# Mutations in a helical minibinder against a Tox-PL-2 domain

The site on the Tox-PL-2 domain-containing protein from *Scytonema hofmannii* is built largely from loops rich in acidic and polar groups, interspersed with tyrosines and a few aliphatic side chains. A binder must replace the water around these polar groups with suitable partners while also covering the scattered nonpolar surface. Every structure and outcome here comes from computational prediction, and none from a binding measurement.

Target sequence: MSDIVNSFKPNNNLKCVECAQKIEDYLKEKNIRGERVELNTPRLTPYDDNIYDDSLPQGSDAISENGHHRGIEITVNGERKVFDNHHPDGVPTEQWKNNLVFDSKIRLGAIFIEERYRF

Starting binder, 89 residues: NALKERTRALVRDFVGSQFDVALHRVRRYAERNGDHGSTEEELIREAKRVMTKKKGSYVKRFEKLKAKGYGQLITVEEFLEELDALLRQ

Folding the sequences together gives this model.
């Protein structure tokens, strides 16, 4: 799993769809069940196309420029974790969502529109 | 003129949005590292320091915003004037 995510480095930013697809394909081949988690901002402001990840170094660029981000959730040792193009070792799911920032979340208290696809 | 003033207002709003995001991220970074003693003024100063160090990234973000149709009438130089004004406060 981490090898798949690390294979996108150093140019891994903005590749959430491609990375998530490769993780999902790998898990399907290994018969490991999980969910693809897709997040979209509600686009309440023109700046909501940009999503930032608080877990990355200070001043890092947006991880999305179209208001969409996704990752793969599986259960690891009884804990639900999401793996995305920036997190080869996974992040607890609620921490992953809490770390993602967009303008209307900060200025208006908005939340992501979340869709989940089991595999 | 009215069109120019509206465009300057959009640039100021964009710079404000970028500062609010930067300040939030600095605050979260401090919290993650157990720093609950920083004042709001100290966090603001740190956000401005980070933004200043990464100024080229904010130019790129502004250029991408223009490509989407926002703020097209404002030059990068005018954007930098607004950004610098915020950072000097």
């Amino acid at each position: 799993m981490s090898d798949i995510v690390n294979s996108f480095k150093p140019n891994n930013n903005l590749k959430c769809v491609e990375c998530a697809q490769k993780i999902e394909d790998y898990l399907k081949e290994k018969n490991i069940r999980g969910e693809r988690v897709e997040l979209n901002t509600p686009r309440l402001t023109p700046y909501d196309d940009n999503i930032y990840d608080d877990s990355l170094p200070q001043g890092s660029d947006a991880i999305s420029e179209n208001g969409h981000h996704r990752g793969i959730e599986i259960t690891v040792n009884g804990e639900r974790k999401v793996f995305d193009n920036h997190h080869p070792d996974g992040v607890p799911t609620e921490q992953w969502k809490n770390n993602l920032v967009f303008d209307s979340k900060i200025r208006l208290g908005a939340i992501f529109i979340e869709e989940r696809y089991r595999f | 003129n009215a069109l120019k003033e509206r465009t300057r207002a959009l640039v100021r709003d964009f710079v404000g949005s970028q500062f609010d995001v930067a300040l939030h991220r600095v605050r979260r970074y401090a919290e993650r590292n157990g720093d609950h003693g920083s004042t709001e003024e100290e966090l603001i100063r740190e956000a401005k320091r980070v933004m200043t160090k990464k100024k080229g990234s904010y130019v790129k973000r502004f250029e991408k915003l223009k490509a989407k149709g926002y703020g097209q009438l404002i030059t990068v130089e005018e954007f930098l004037e607004e950004l610098d004004a915020l950072l000097r406060q």

In the starting model, binder helix 1 runs across the site, meeting target Tyr47 and Arg107 at one end and Asp54 and Gln58 at the other. Helix 2 lies alongside. All mutations are in the binder, and each variant is compared with the parent, the best design up to that point.

## 1. R32H/L65M

This pair produces a predicted loss. In helix 1, Arg32 hydrogen-bonds to the backbone of target Asp54 and rests against Ser55, whereas the shorter histidine keeps no stable contact. In helix 2, methionine lies against target Tyr47 as Leu65 does. The lost reach of arginine is the likelier cause, although the mutations are not tested separately.

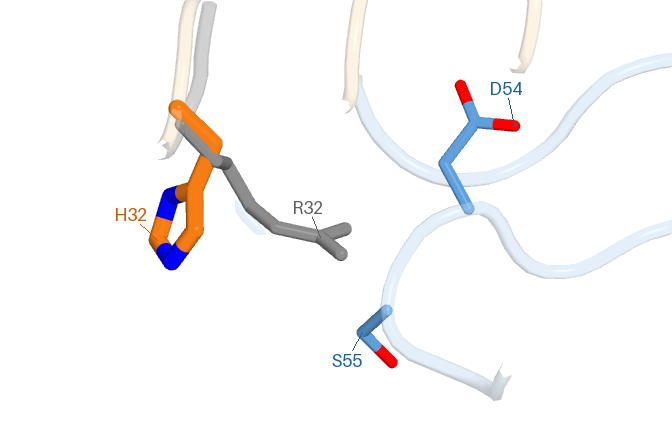
R32H near target Asp54 and Ser55, with the old side chain in gray, the new one in orange and target residues in blue. Here and below, any dashes link polar atoms that lie close in one sampled model; only those that persist from model to model count as bonds in the text.

## 2. D13Q/E46A

The predicted loss is large. In the parent, Asp13 of helix 1 both touches and hydrogen-bonds to target Tyr47 and forms a salt bridge with Arg107, while Glu46 of helix 2 only grazes target Gln58. The variant cannot be placed reliably on the target, so its contacts are unknown. Neutralizing position 13 is a plausible cause, but removing Glu46 may also matter.

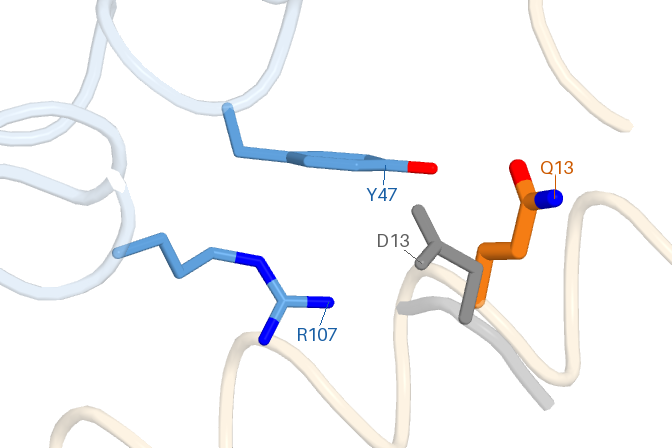
D13Q with target Tyr47 and Arg107.

## 3. A30Y/R61Q

These mutations give a predicted gain. Position 30 in helix 1 makes no persistent target contact as alanine or tyrosine. In helix 2, Arg61 lies against target Tyr52 and hydrogen-bonds to it; glutamine bonds to Asn50 instead. A compact amide may suit this polar loop, though Tyr30 could contribute indirectly. Both mutations enter the parent.

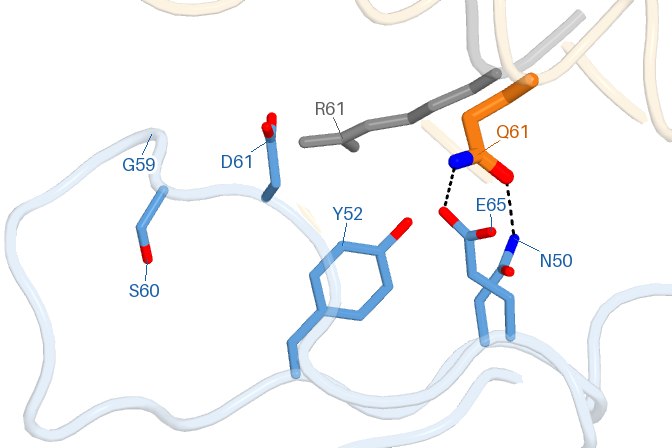
R61Q among target Asn50, Tyr52, Asp61 and Glu65.

## 4. G16Q/V21I

A predicted gain follows from this helix 1 pair. Val21 touches only target Tyr52, while isoleucine, one carbon larger, also reaches Val101 and Asp103, suggesting a better fit between them. Neither Gly16 nor Gln16 holds a target contact, but replacing glycine generally stabilizes a helix, so either mutation could help. Both are carried forward.

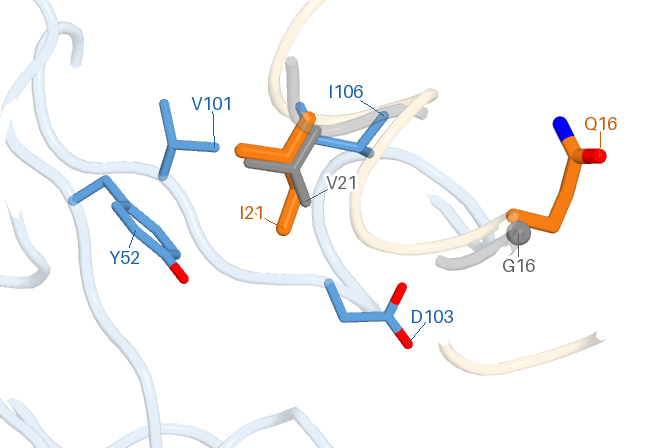
V21I and G16Q, shown with target Tyr52, Val101, Asp103 and Ile106.

## 5. S57Q

The prediction is essentially unchanged. Ser57 in helix 2 just brushes target Asp61; glutamine packs against it and hydrogen-bonds to the backbone of target Gly59. Binder Gln61 also acquires a hydrogen bond to target Asp61. These bonds may only repay the cost of displacing water and ordering a flexible side chain. The parent keeps Ser57.

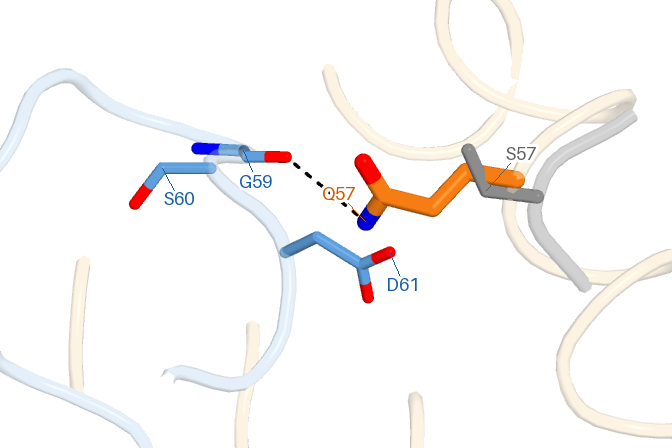
S57Q beside target Gly59, Ser60 and Asp61.

## 6. D13N/K68L

Together these bring a large predicted loss. Asn13 stays against target Tyr47 but lacks both the hydrogen bond to it and the salt bridge to Arg107. In helix 2, Leu68 gives up the lysine's salt bridge to target Asp49 and finds no other partner. Binder Lys54 gains a bond to the target Gly59 backbone, and binder Val50 leaves Gln58. Asparagine is close to aspartate in size, which points to charge, but two ion pairs disappear at once and their costs cannot be separated.

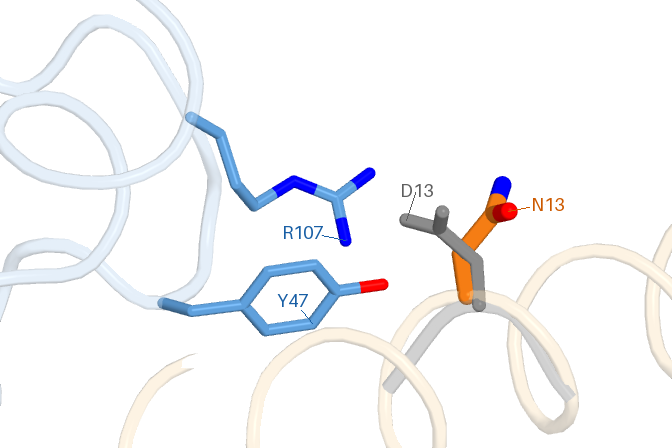
D13N next to target Tyr47 and Arg107.

## 7. I21V/V26L

The variant shows a large predicted loss. Returning to Val21 preserves contact with target Tyr52 but gives up Val101 and Asp103. Leu26, also in helix 1, settles against target Gln58, which valine hardly reaches. Binder Val50 loses Gln58, and binder Arg28 loses a hydrogen bond to the target Asn98 backbone. The result is consistent with isoleucine fitting better at 21, though Leu26 may also disturb its neighbors.

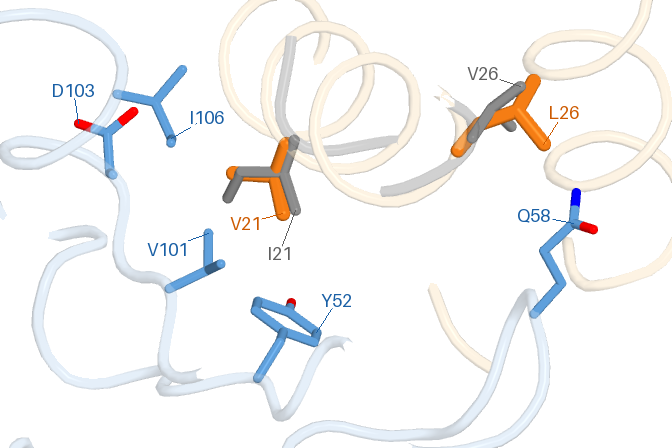
I21V and V26L with target Tyr52, Gln58, Val101, Asp103 and Ile106.

## 8. I21R/V26L

Here the model gives a large predicted loss. Arg21 contacts target Tyr52, Val101 and Ile106 but not Asp103, and Leu26 has no lasting contact. Binder His24 loses target Asp54 and Val101, and binder Gln18 loses its hydrogen bond to Tyr52, although binder Arg25 adds contacts with Asp54, Leu56 and Gln58. A long, charged side chain in this partly nonpolar spot probably displaces its neighbors, with the share of Leu26 unresolved.

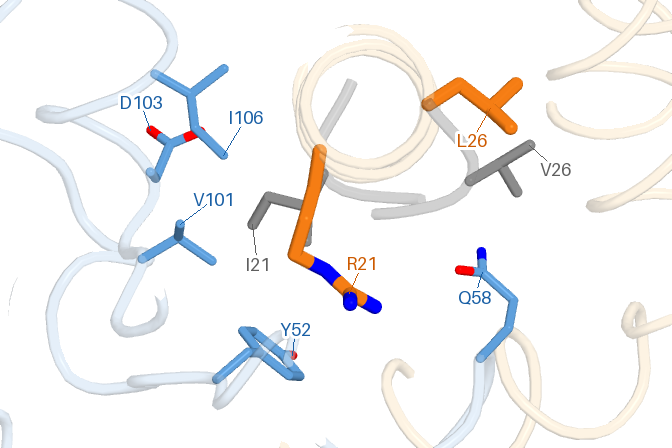
I21R and V26L with target Tyr52, Gln58, Val101, Asp103 and Ile106.

## 9. S17Q/R25E

The outcome is a large predicted loss, and the model finds no trustworthy binding arrangement. In the parent's helix 1, Ser17 sits against target Tyr47 and hydrogen-bonds to Asp103. Arg25 lies along target Tyr52, pairs with Asp54 and bonds to the backbone and side chain of Ser60. Glutamate would put a negative charge beside an acidic loop, and glutamine may be too long for the serine's space. Either could disrupt the interface.

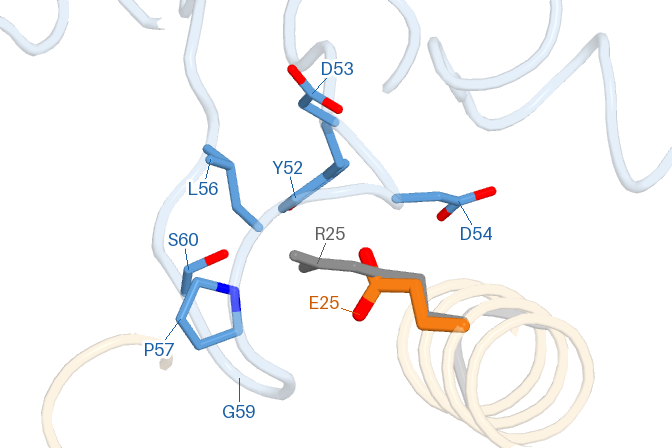
R25E, with the variant overlaid on the parent's pose, near target Tyr52, Asp53, Asp54 and Ser60.

## 10. T7Q

This single mutation yields a predicted gain. Position 7 in helix 1 has no regular target contact before or after, and the only difference elsewhere is that binder Arg28 loses its bond to the target Asn98 backbone. The contacts do not explain the gain. Glutamine favors helices more than β-branched threonine does, so an effect on the binder's fold is possible. Gln7 joins the parent.

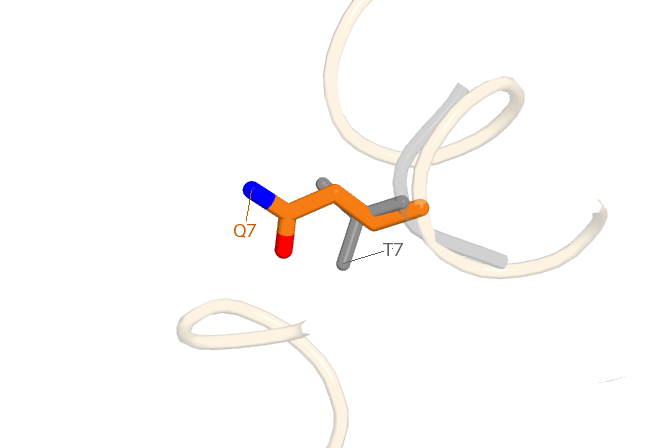
T7Q, with no target residue near enough to be drawn.

## 11. V26L/S57G

A predicted loss results. Leu26 improves on valine's marginal contact with target Gln58, packing against it and forming a backbone hydrogen bond, but binder Tyr29 loses that same residue. Gly57 drops the serine's faint contact with target Asp61 and may loosen helix 2. All three variants containing Leu26 fall below their parents, but each carries a second mutation.

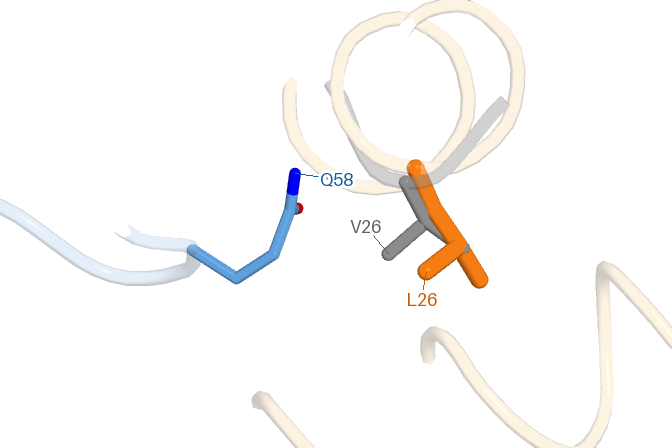
V26L beside target Gln58.

## 12. R28K/Y70F

These conservative mutations lead to a predicted loss. Arg28 in helix 1 lies against target Asp54, forms a salt bridge with it and hydrogen-bonds to Asn99. Lysine retains only the packing. In the binder loop, Phe70 touches target Pro46 just as tyrosine does. Positive charge alone therefore seems insufficient at 28, where the broad guanidinium group can engage two partners, though the missing hydroxyl at 70 may contribute.

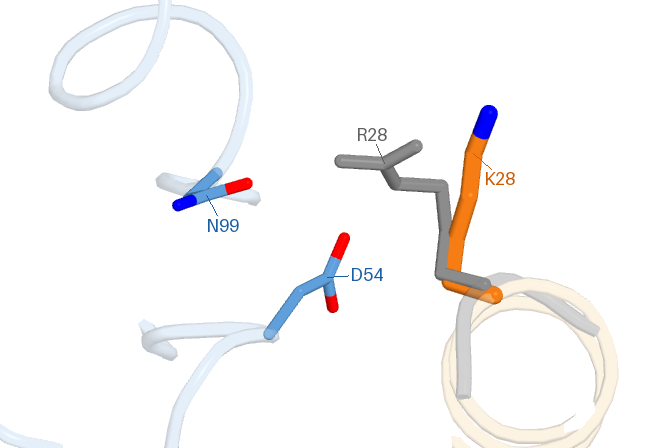
R28K with target Asp54 and Asn99.

## 13. L10Y/I21A

This helix 1 pair incurs a large predicted loss. In the parent, Ile21 rests against target Tyr52 and Asp103, and Leu10 is at the margin of Tyr47. The variant's placement is too uncertain to assign contacts. Alanine would leave a gap at 21, consistent with the valine results, and the bulkier Tyr10 could add crowding.

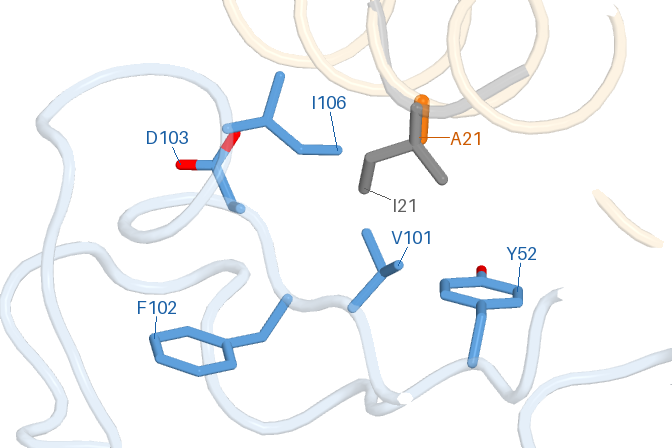
I21A among target Tyr52, Val101, Phe102, Asp103 and Ile106.

## 14. S17Y/Y29D

The model returns a large predicted loss. Tyr17 touches target Tyr47 and Asp103 but lacks the serine's hydrogen bond to Asp103. Further along helix 1, Asp29 scarcely reaches target Gln58, which tyrosine covers. Binder Asp13, Gln18 and Asp20 each lose a contact, while Arg28 regains the target Asn98 backbone. The ring at 17 may wedge the helix outward, and Asp29 adds negative charge near an acidic loop.

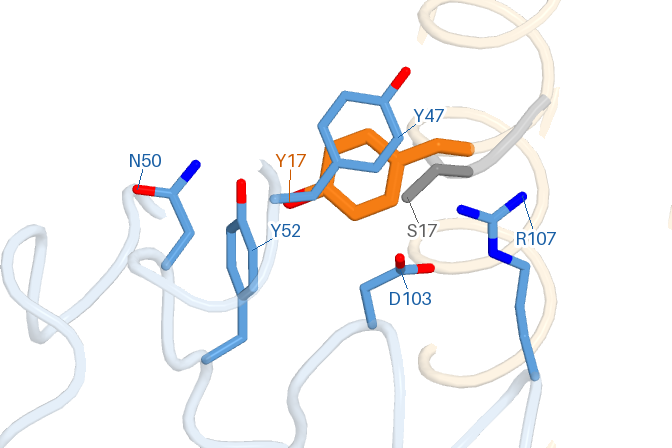
S17Y with target Tyr47, Asn50, Tyr52, Asp103 and Arg107.

## 15. R28F/Y70S

A large predicted loss accompanies these mutations. Phe28 still lies against target Asp54 but can form neither the salt bridge nor the hydrogen bond to Asn99. Ser70 no longer holds target Pro46. Binder Asp20, Arg25 and Lys54 also lose contacts with target Arg107, Gln58 and Gly59, respectively. Covering a carboxylate with a nonpolar ring and removing the ring from proline could both be costly.

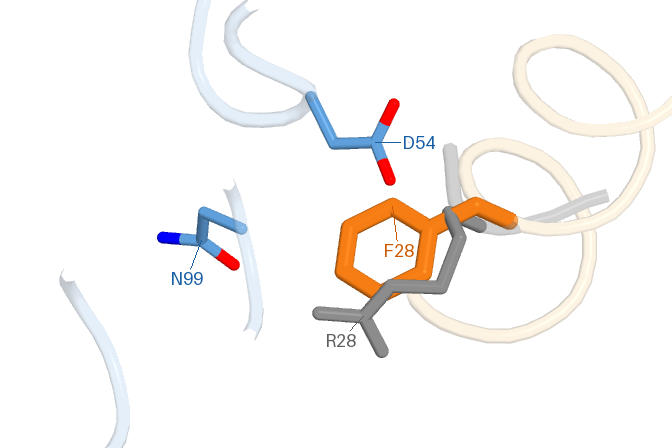
R28F beside target Asp54 and Asn99.

## 16. D13Y/S17M

The combination registers a large predicted loss. Tyr13 packs against target Tyr47 and Arg107 and hydrogen-bonds to Asp103 and Arg107, but lacks the aspartate's salt bridge and its bond to Tyr47. Met17 touches target Tyr47 and Asp103 without the serine's hydrogen bond. Binder Asp20 trades packing on Arg107 for a salt bridge, while binder Phe14 loses its backbone bond to Tyr47 and Ile21 leaves Asp103. The new contacts apparently cannot compensate for the close fit of two short polar residues.

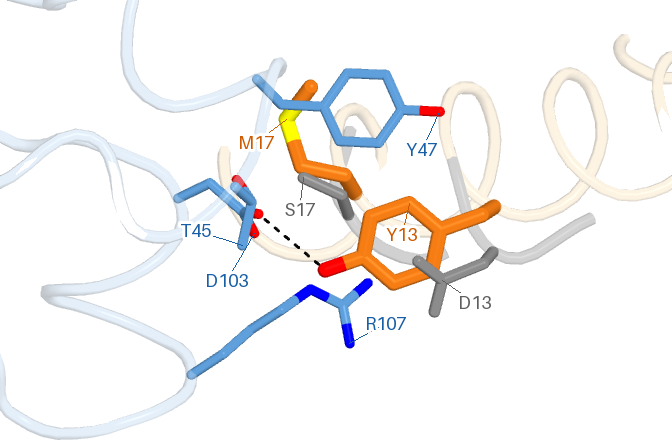
D13Y and S17M with target Thr45, Tyr47, Asp103 and Arg107.

## 17. D13P/R28I

The effect is a large predicted loss. Pro13 and Ile28 remain against target Tyr47 and Asp54, respectively, but the salt bridges and hydrogen bonds of both original side chains disappear. Binder Arg32 picks up target Asn99, and binder Ile21 loses Asp103. Packing alone seems a poor substitute for these polar interactions, and proline may also distort helix 1.

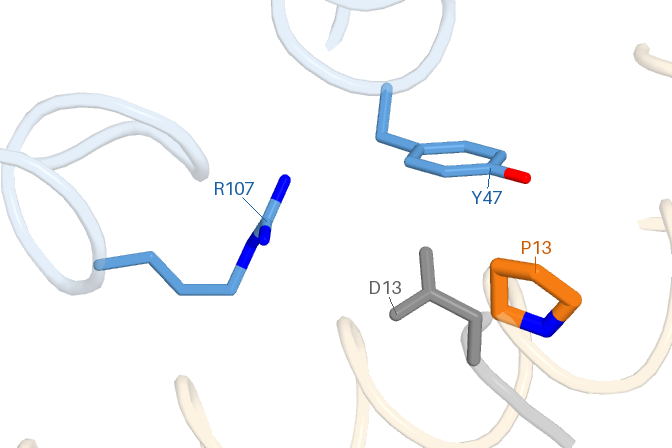
D13P near target Tyr47 and Arg107.

## The resulting design

The best design is variant 10, which carries T7Q/G16Q/V21I/A30Y/R61Q. It shows a large predicted gain over the starting binder, and its interface is modelled with confidence. Only two of the five mutated positions, 21 and 61, contact the target consistently.

Final binder: NALKERQRALVRDFVQSQFDIALHRVRRYYERNGDHGSTEEELIREAKRVMTKKKGSYVKQFEKLKAKGYGQLITVEEFLEELDALLRQ

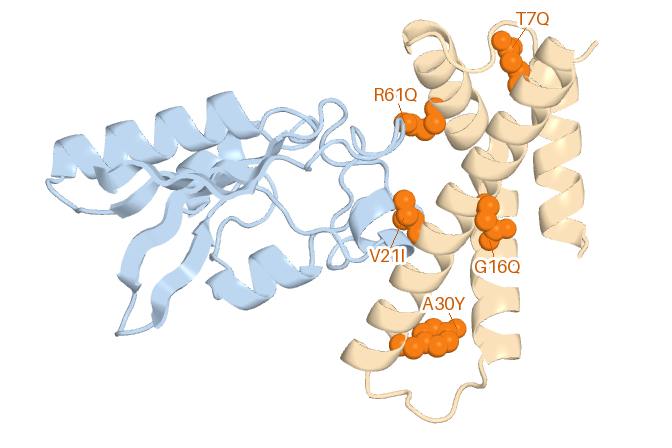
The whole final complex, with the target in pale blue, the binder in pale orange and side chains that differ from the start as orange spheres.

## What the predictions favor at this site

The predictions favor a helix that matches the target's charges at both ends of the site, although paired mutations leave most individual contributions inferred. At one end, binder Asp13 supplies a short carboxylate for target Tyr47 and Arg107, and Ser17 a small hydroxyl for Asp103. At the other, binder Arg25, Arg28 and Arg32 offer long hydrogen-bond donors to the loop around target Asp54, assisted by His24. Between them, position 21 suits a medium-sized nonpolar side chain against target Tyr52, with isoleucine the best of those tried.

Around this core, the preferred design places binder Tyr29 on target Gln58, Gln61 at Asn50, Lys68 at Asp49 and an aromatic ring at 70 on Pro46. Helix-friendly residues away from the interface, such as Gln7, may also help.

The models argue against removing the charge at 13, adding bulk at 17, shrinking or charging 21, replacing the helix 1 arginines, even with lysine at 28, and placing acids beside the target's acidic loop. Extra contacts, as at 26 and 57, do not by themselves bring a predicted gain.